# Designing a minibinder against UPF0102 protein ENT14_01950

The target was UPF0102 protein ENT14_01950, from unclassified Spirochaetota.

Target sequence: MNNHQYGNQGEALAKDFIEKQGFTVIEQNFRYGRYGEIDIIGIKDSLLVFFEVKTRHTSSYGNPSYAITYKKKNALRAVATYFLLQNPQYNSKNYTLRFDCITILGQTIEWIQDIVR

Starting binder: SAWEEIKRYVREDIKTAKRLKAEEEKAIDILENLARQLAKKYGLPEEDIDKYVKEVVEKEWEEVQ

A model of the two together, with the target as the first chain:
């Protein structure tokens, strides 16, 4: 949907990967003011997923590719709460909600499911 | 405990909803579902989830500014 003229090849790769997994992308770069942004929001059946996309250079010490701070987890939840308030048709009784991360290193894609607990 | 972590997330989500001046009934419904999803992920007993989630969310809604 929002395949913008951005030079961000990472988000384009993530979107393509997610769509190949059977998701319909319903939003990109959904922002809640200064509190944060969700890079991609996708739906597959009754699964509603908020995707964070991270482009990486190299990990020199084997750090987990989805190491997301508690502050960032709270920001993601705030943006998702805002999204659900603005889009009540996705209110949770009809959908299982999940936060995932797509990590891109060059052309290599890692999909890390369920990163907010 | 898992319930203490759920309560911590619920408090933050309530702050978001109140900052948005969200209608209470809509906000509580969303927050209870978000908390229910967390409780399931922590493996809490299914038979207790709906009751405890409702109690936590509604109580914290009244307490959080």
């Amino acid at each position: 949907m929002n395949n913008h003229q951005y030079g961000n090849q990472g988000e384009a790769l993530a979107k393509d990967f997610i769509e190949k997994q059977g998701f319909t992308v319903i939003e990109q770069n959904f922002r809640y003011g200064r509190y944060g942004e969700i890079d991609i929001i996708g739906i597959k059946d009754s699964l509603l997923v908020f995707f964070e996309v991270k482009t990486r250079h190299t990990s020199s010490y084997g750090n987990p590719s989805y190491a997301i701070t508690y502050k960032k987890k709270n920001a993601l939840r705030a943006v998702a709460t805002y999204f659900l308030l603005q889009n009540p048709q996705y209110n949770s009784k009809n959908y299982t909600l999940r936060f995932d991360c797509i990590t891109i290193l060059g052309q290599t894609i890692e999909w890390i499911q369920d990163i907010v607990r | 405990s898992a319930w203490e972590e759920i309560k911590r997330y619920v408090r933050e989500d309530i702050k978001t909803a109140k900052r948005l001046k969200a209608e209470e009934e809509k906000a509580i419904d969303i927050l209870e579902n978000l908390a229910r999803q967390l409780a399931k992920k922590y493996g809490l007993p299914e038979e207790d989830i709906d009751k405890y989630v409702k109690e936590v969310v509604e109580k914290e809604w009244e307490e959080v500014q």

Nothing here was measured experimentally; all structures and binding effects are computational predictions.

## Design 1

Mutating the binder's Tyr9 to Leu in helix 1 and Gln37 to His in helix 2 greatly reduced predicted binding. Leu9 still touched target Arg77 but lost the tyrosine's packing and hydrogen bond with target Arg117. His37 kept the glutamine's hydrogen bond to the target backbone at Leu97 but lost the one at Tyr95, along with contact with Thr96. Either mutation could have been responsible.

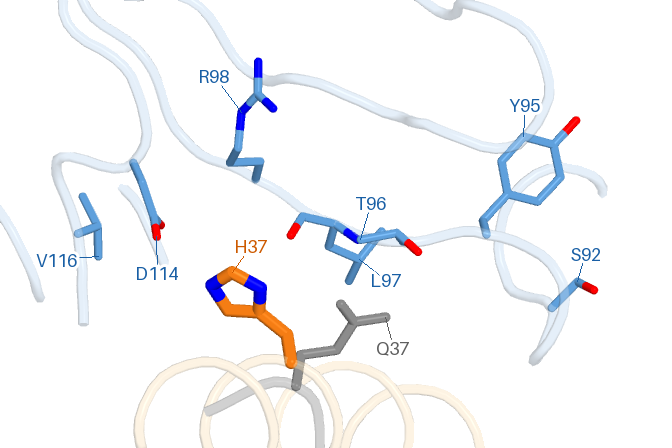
Gln37 to His near target Tyr95, Thr96 and Leu97, with the old side chain gray, the new one orange and target residues blue. Dashes in these pictures mark polar contacts in a single prediction; the text counts only contacts that most of the models share.

## Design 2

Asp29 to Leu, in helix 2, left predicted binding essentially unchanged. The aspartate had hydrogen-bonded to target Asn91, which leucine only grazed. That bond appeared dispensable, though new packing by binder Leu20 and Ile30 may have compensated. The starting binder remained the best design so far.

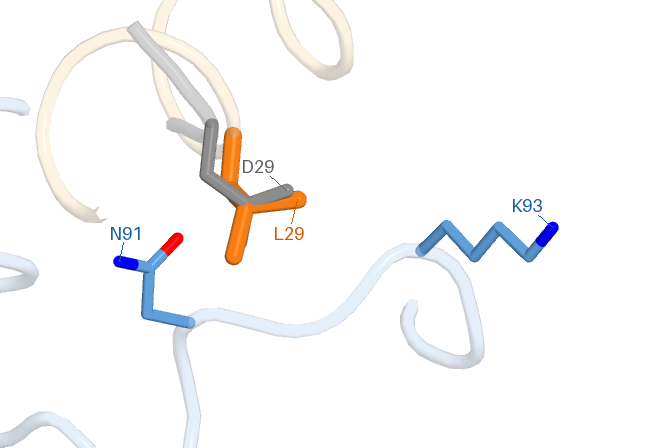
Asp29 to Leu beside target Asn91 and Lys93.

## Design 3

Asp13 to Asn and Leu20 to Thr, both in helix 1, were computed to be strongly unfavorable. No reliable binding arrangement emerged. Asp13 had formed a salt bridge with target Arg77, and Leu20 had rested against target Tyr32 and Tyr82. Neutral asparagine cannot form a salt bridge and threonine offers less nonpolar surface, so either loss could have mattered.

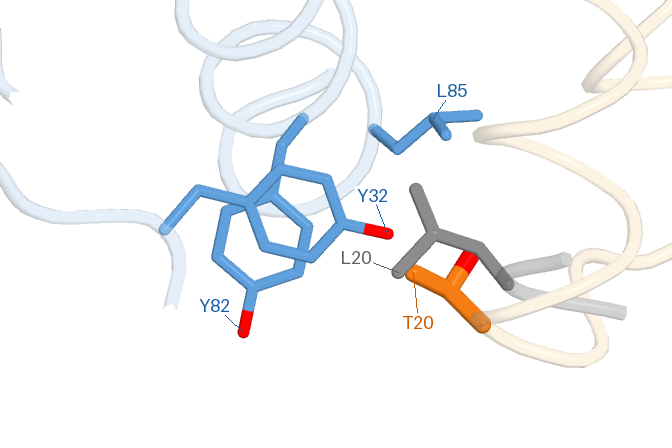
Leu20 to Thr with target Tyr32, Tyr82 and Leu85.

## Design 4

With Lys26 to Leu in helix 2, predicted binding improved. The lysine had made no lasting contact, whereas leucine lay against target Leu85. Pairing two nonpolar side chains shields both from water, a likely source of the gain. Elsewhere, binder Glu12 reached target Asn74, and binder Tyr9 stopped packing against target Arg117. This became the best design so far, and Leu26 was carried forward.

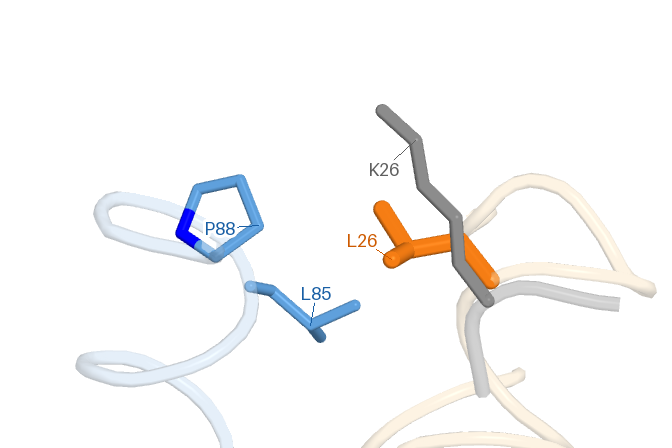
Lys26 to Leu near target Leu85 and Pro88.

## Design 5

Leu38 to Met in helix 2, with Asp50 to Gly in helix 3, was predicted to destabilize the complex markedly. Methionine met target Arg117 as leucine had, and neither residue at position 50 engaged the target. Binder Lys41 lost its packing against target Asp114, but the contacts explained little of so large an effect. Glycine may have weakened the binder's own helix.

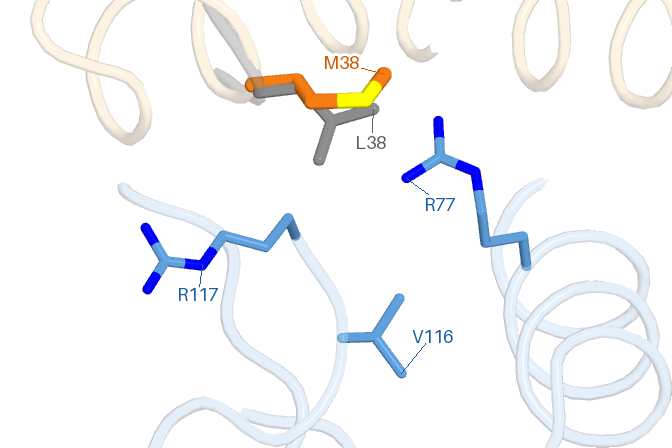
Leu38 to Met with target Arg77, Val116 and Arg117.

## Design 6

Combining Gln37 to His and Tyr42 to Lys, both in helix 2, sharply reduced predicted binding. The binder docked differently, with His37 against target Leu85 instead of bonded to the target backbone at Tyr95 and Leu97. Lys42 lost the tyrosine's contact with target Arg117. Histidine at 37 had now accompanied two large losses, though never as the sole mutation.

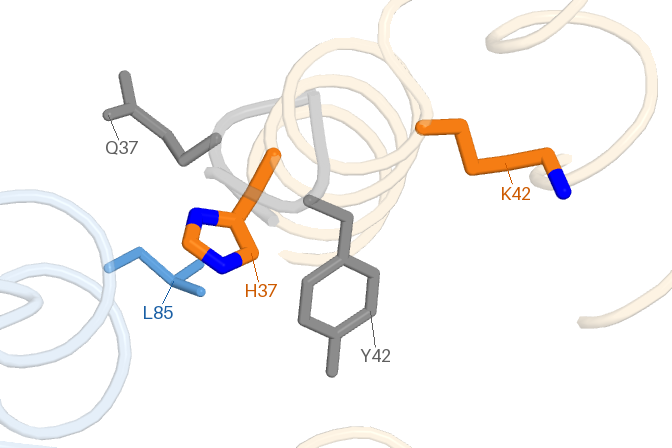
Gln37 to His and Tyr42 to Lys with target Leu85, the old binder superimposed on the new pose.

## Design 7

Asn33 to Asp and Lys41 to Phe, in helix 2, were computed to be highly unfavorable. The binder's placement became uncertain. Asn33 had hydrogen-bonded to target Asn91, while Lys41 had formed a salt bridge with target Asp114 and a hydrogen bond to the backbone of target Leu97. Phenylalanine's side chain can supply neither, although the new charge at 33 may also have contributed.

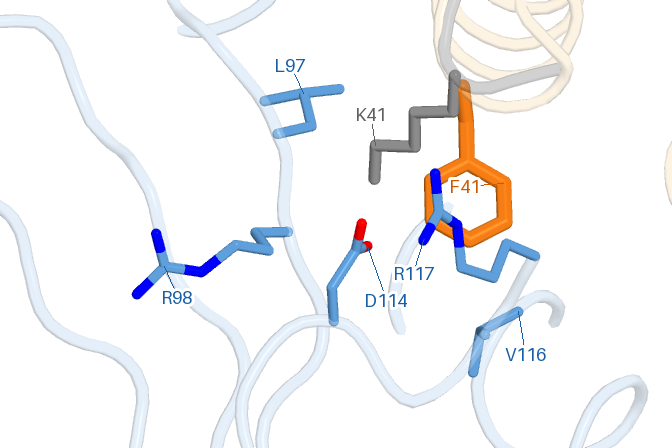
Lys41 to Phe near target Leu97, Asp114 and Arg117, the variant superimposed on the earlier pose.

## Design 8

Gln37 to Ile, alone, greatly reduced predicted binding. The glutamine's hydrogen bonds to the target backbone at Tyr95 and Leu97 disappeared, isoleucine found no stable partner, and the binder shifted. Binder Thr16 and Arg19 also lost hold of target Tyr32. Exposed backbone along a strand offers polar groups, which a long amide probably suited better than a short, branched hydrocarbon.

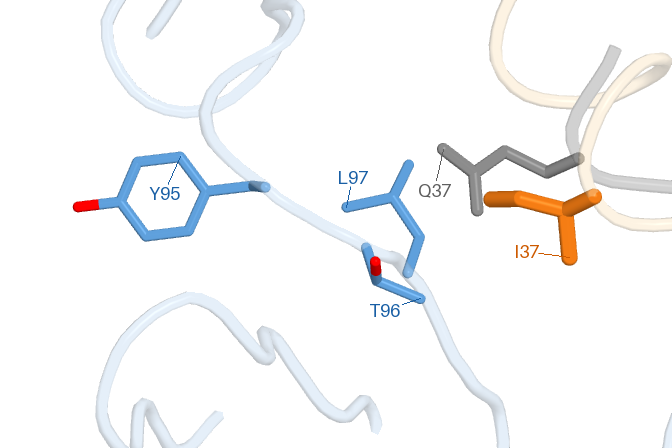
Gln37 to Ile beside target Tyr95, Thr96 and Leu97.

## Design 9

Tyr9 to Thr in helix 1 and Lys41 to Ser in helix 2 were predicted to stabilize the complex. Tyr9 had spanned target Tyr70, Asn74 and Arg77; threonine touched only Arg77. Ser41 replaced the salt bridge to target Asp114 with a hydrogen bond, gave up the bond to target Leu97, and nestled against target Arg117 while keeping its backbone bond there.

Binder Asn33 and Leu34 gained hydrogen bonds to target Tyr95 and Arg77, respectively, so the smaller side chains may have let the helices settle more favorably. Neither mutation could be credited alone, and both entered the best design so far.

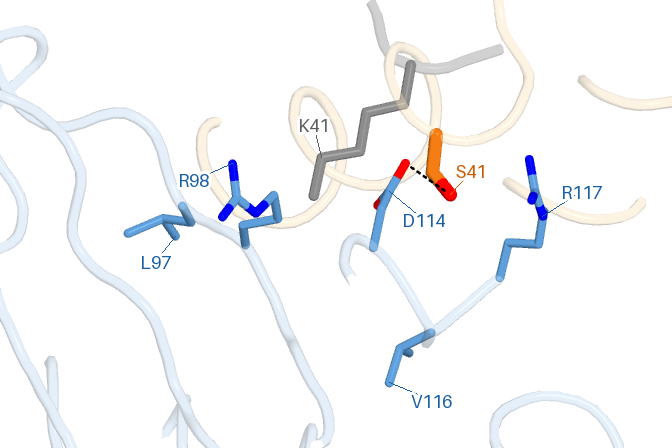
Lys41 to Ser with target Leu97, Asp114 and Arg117.

## Design 10

Asp29 to Asn and Asn33 to Leu, in helix 2, improved predicted binding. Position 29 had no persistent contact before or after. Leu33 gave up the asparagine's hydrogen bond to the backbone of target Tyr95 and lay against target Asn91 and Leu97. In helix 1, Glu5 gained contacts with target Tyr70 and Lys73, and Thr9 bonded to that lysine. Added nonpolar burial was a plausible explanation, though removing a charge could also have helped. Both mutations were kept in the new best design so far.

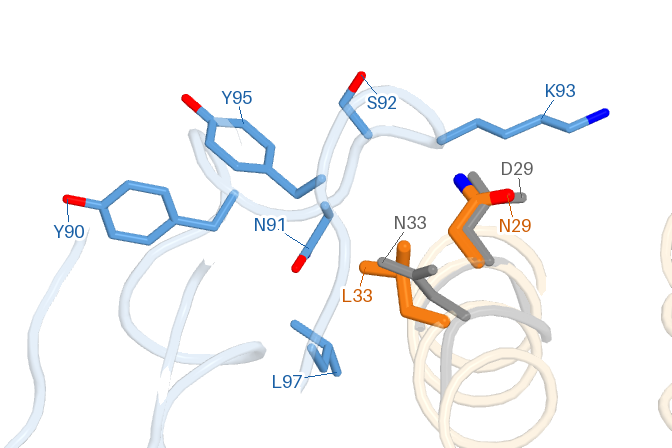
Asn33 to Leu and Asp29 to Asn near target Asn91, Tyr95 and Leu97.

## Design 11

Leu26 to Ile and Gln37 to Tyr, in helix 2, were computed to be unfavorable. Ile26 lost the leucine's packing against target Leu85 and Asn91, making only a backbone hydrogen bond to Asn91. Gln37 had by now been bonding to target Arg77 and the Val116 backbone. Tyrosine kept the Val116 bond, exchanged Arg77 for Asp114, and spread across target Leu97, Arg98 and Phe99. Binder Glu5 and Thr9 also let go of target Lys73. The ring's broader contact evidently did not offset the pair's costs.

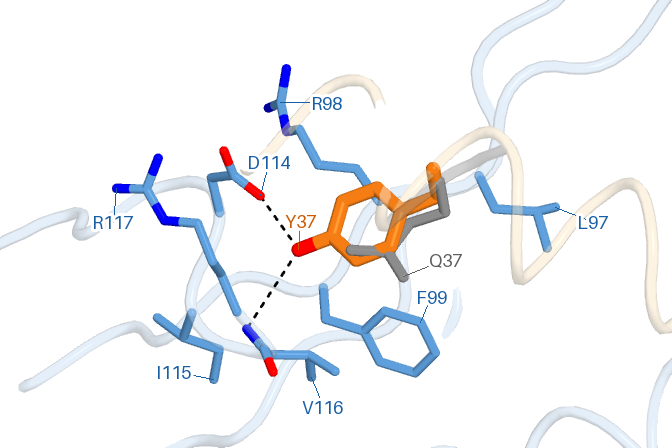
Gln37 to Tyr among target Leu97, Arg98, Phe99, Asp114 and Val116.

## Design 12

Tyr42 to Glu, in helix 2, was predicted to destabilize the complex severely. The tyrosine had leaned on target Arg117; glutamate made no lasting contact, and the binder adopted another pose. Although opposite in charge to arginine, glutamate probably lacked the broad surface that had supported this contact.

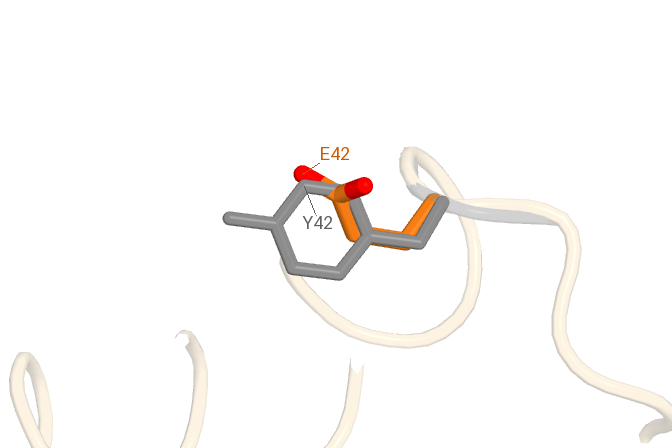
Tyr42 to Glu, the old binder superimposed on the new pose, with no target residue near enough to draw.

## Design 13

Predicted binding was much reduced by Ala35 to Leu and Gln37 to Asp in helix 2. No dependable pose was found. Ala35 had only brushed target Arg77, and leucine may have crowded it. Aspartate is shorter than glutamine and lacks its side-chain hydrogen-bond donor, so it may have failed to link target Arg77 with the Val116 backbone.

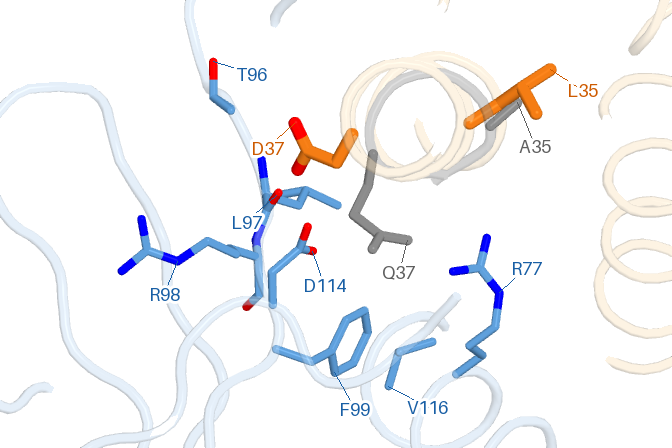
Gln37 to Asp and Ala35 to Leu near target Arg77, Leu97 and Val116, the variant superimposed on the earlier pose.

## Design 14

Arg8 to His in helix 1 and Tyr42 to Arg in helix 2 left predicted binding about the same. His8 preserved contact with target Tyr70 and added a hydrogen bond. Arg42 left target Arg117 and approached the like-charged target Lys73, while binder Ser41 gained packing against Arg117. Gains and losses may have cancelled, and neither mutation was kept.

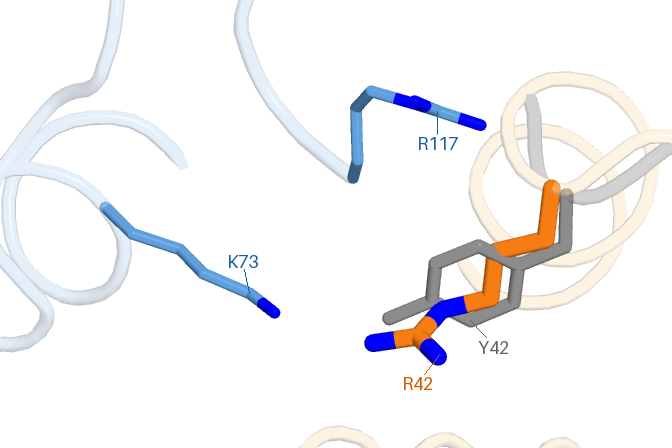
Tyr42 to Arg with target Lys73 and Arg117.

## Design 15

Arg19 to Tyr, in helix 1, was computed to be roughly neutral. Arginine had touched and hydrogen-bonded to target Tyr35, whereas tyrosine bonded to target Arg34. One polar contact apparently substituted for another, and Arg19 stayed.

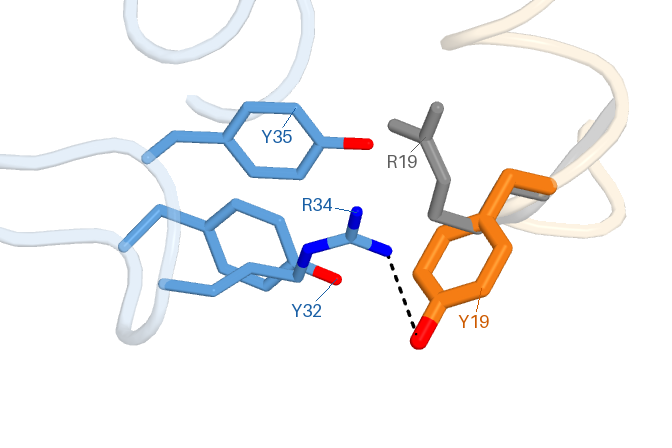
Arg19 to Tyr near target Tyr32, Arg34 and Tyr35.

## Design 16

Predicted binding was effectively unchanged by Lys40 to Gln and Tyr42 to Trp in helix 2. Both residues at 40 merely skimmed target Thr96. Tryptophan rested on target Arg117 as tyrosine had, consistent with a flat ring suiting arginine. Binder Glu5 lost its contacts with target Tyr70 and Lys73, as in design 14, suggesting they were not essential. Neither mutation was retained.

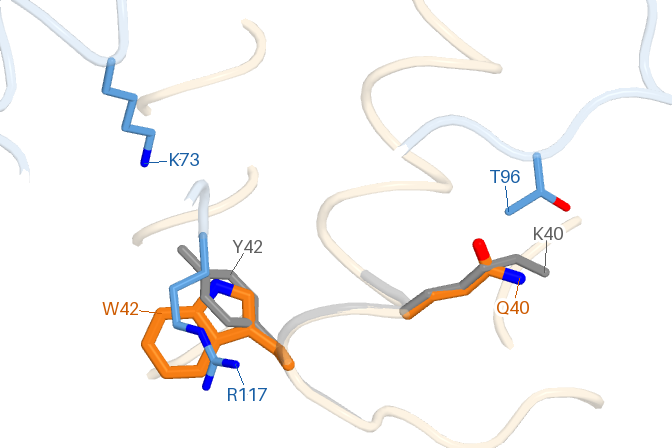
Tyr42 to Trp and Lys40 to Gln with target Lys73, Thr96 and Arg117.

## Design 17

Leu33 to Asn and Ser41 to Asp, in helix 2, were predicted to destabilize the complex greatly. In a different docking arrangement, Asn33 bonded to target Tyr32, far from the leucine's partners Asn91 and Leu97. Asp41 lost the serine's hydrogen bonds to target Asp114 and Arg117. Since earlier designs had accommodated Asn33, repulsion between Asp41 and target Asp114 was a reasonable but untested explanation.

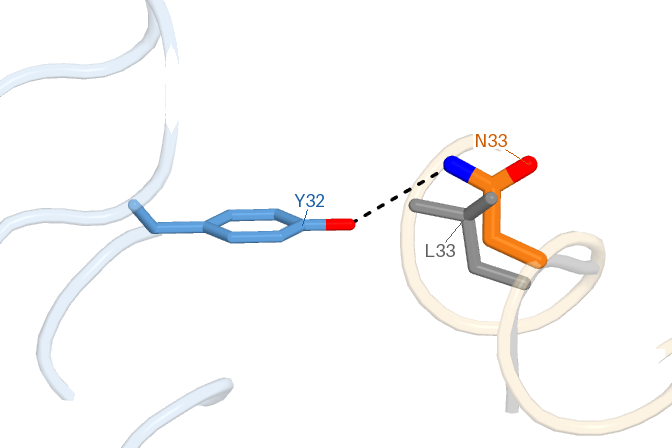
Leu33 to Asn with target Tyr32, the old binder superimposed on the new pose.

## Design 18

Ser41 to Arg, alone, was computed to be strongly unfavorable. Arginine formed a salt bridge with target Asp114 but brought its positive charge close to target Arg117, and binder Glu5 and Thr9 lost their links to target Lys73. Lysine had been tolerated here earlier, so charge alone seemed an insufficient explanation; arginine's bulkier tip may have fitted poorly.

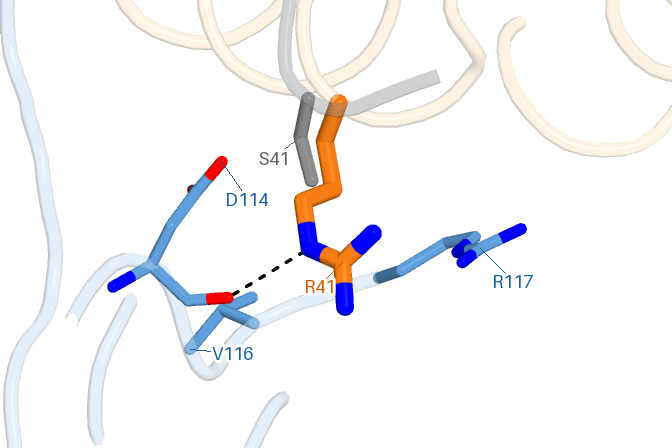
Ser41 to Arg with target Asp114, Val116 and Arg117.

## What this target wants from a binder

Design 10 was the best overall, with a confidently modelled interface and much better predicted binding than the start. It carried Tyr9 to Thr, Lys26 to Leu, Asp29 to Asn, Asn33 to Leu and Lys41 to Ser.

Final binder: SAWEEIKRTVREDIKTAKRLKAEEELAINILELLARQLAKSYGLPEEDIDKYVKEVVEKEWEEVQ

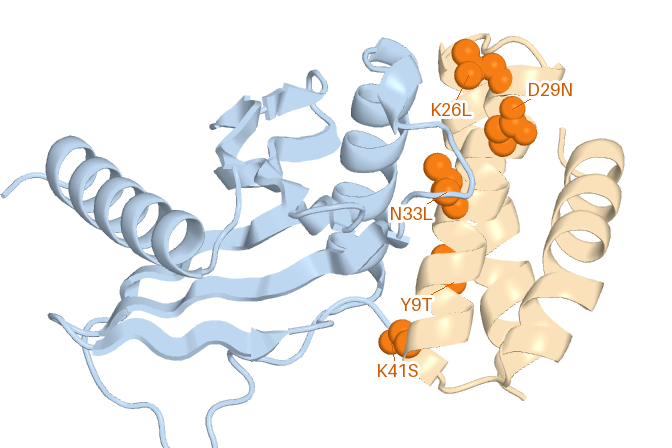
The final complex, with the target pale blue, the binder pale orange and side chains differing from the start as orange spheres.

The predictions favored nonpolar binder side chains at 20, 26, 30, 33 and 34, covering target Tyr82, Leu84, Leu85 and Leu97. Leu26 was the only gain traced to a single mutation. On helix 1, they supported small Thr9 and acidic Asp13 facing target Arg77, although neither was tested alone.

Near the target's strands and C-terminus, they favored glutamine at 37 for its reach and hydrogen bonding, small polar serine at 41 beside target Asp114 and Arg117, and Leu38 with an aromatic residue at 42 against that arginine. Arginine at 42 was also tolerated alongside His8, and binder positions 8, 19, 29 and 40 accepted the substitutions tried.

The clearest things to avoid were isoleucine at 37, arginine at 41 and glutamate at 42. Other replacements of Gln37, phenylalanine or aspartate at 41, and glycine in helix 3 appeared only in unfavorable pairs and warrant caution.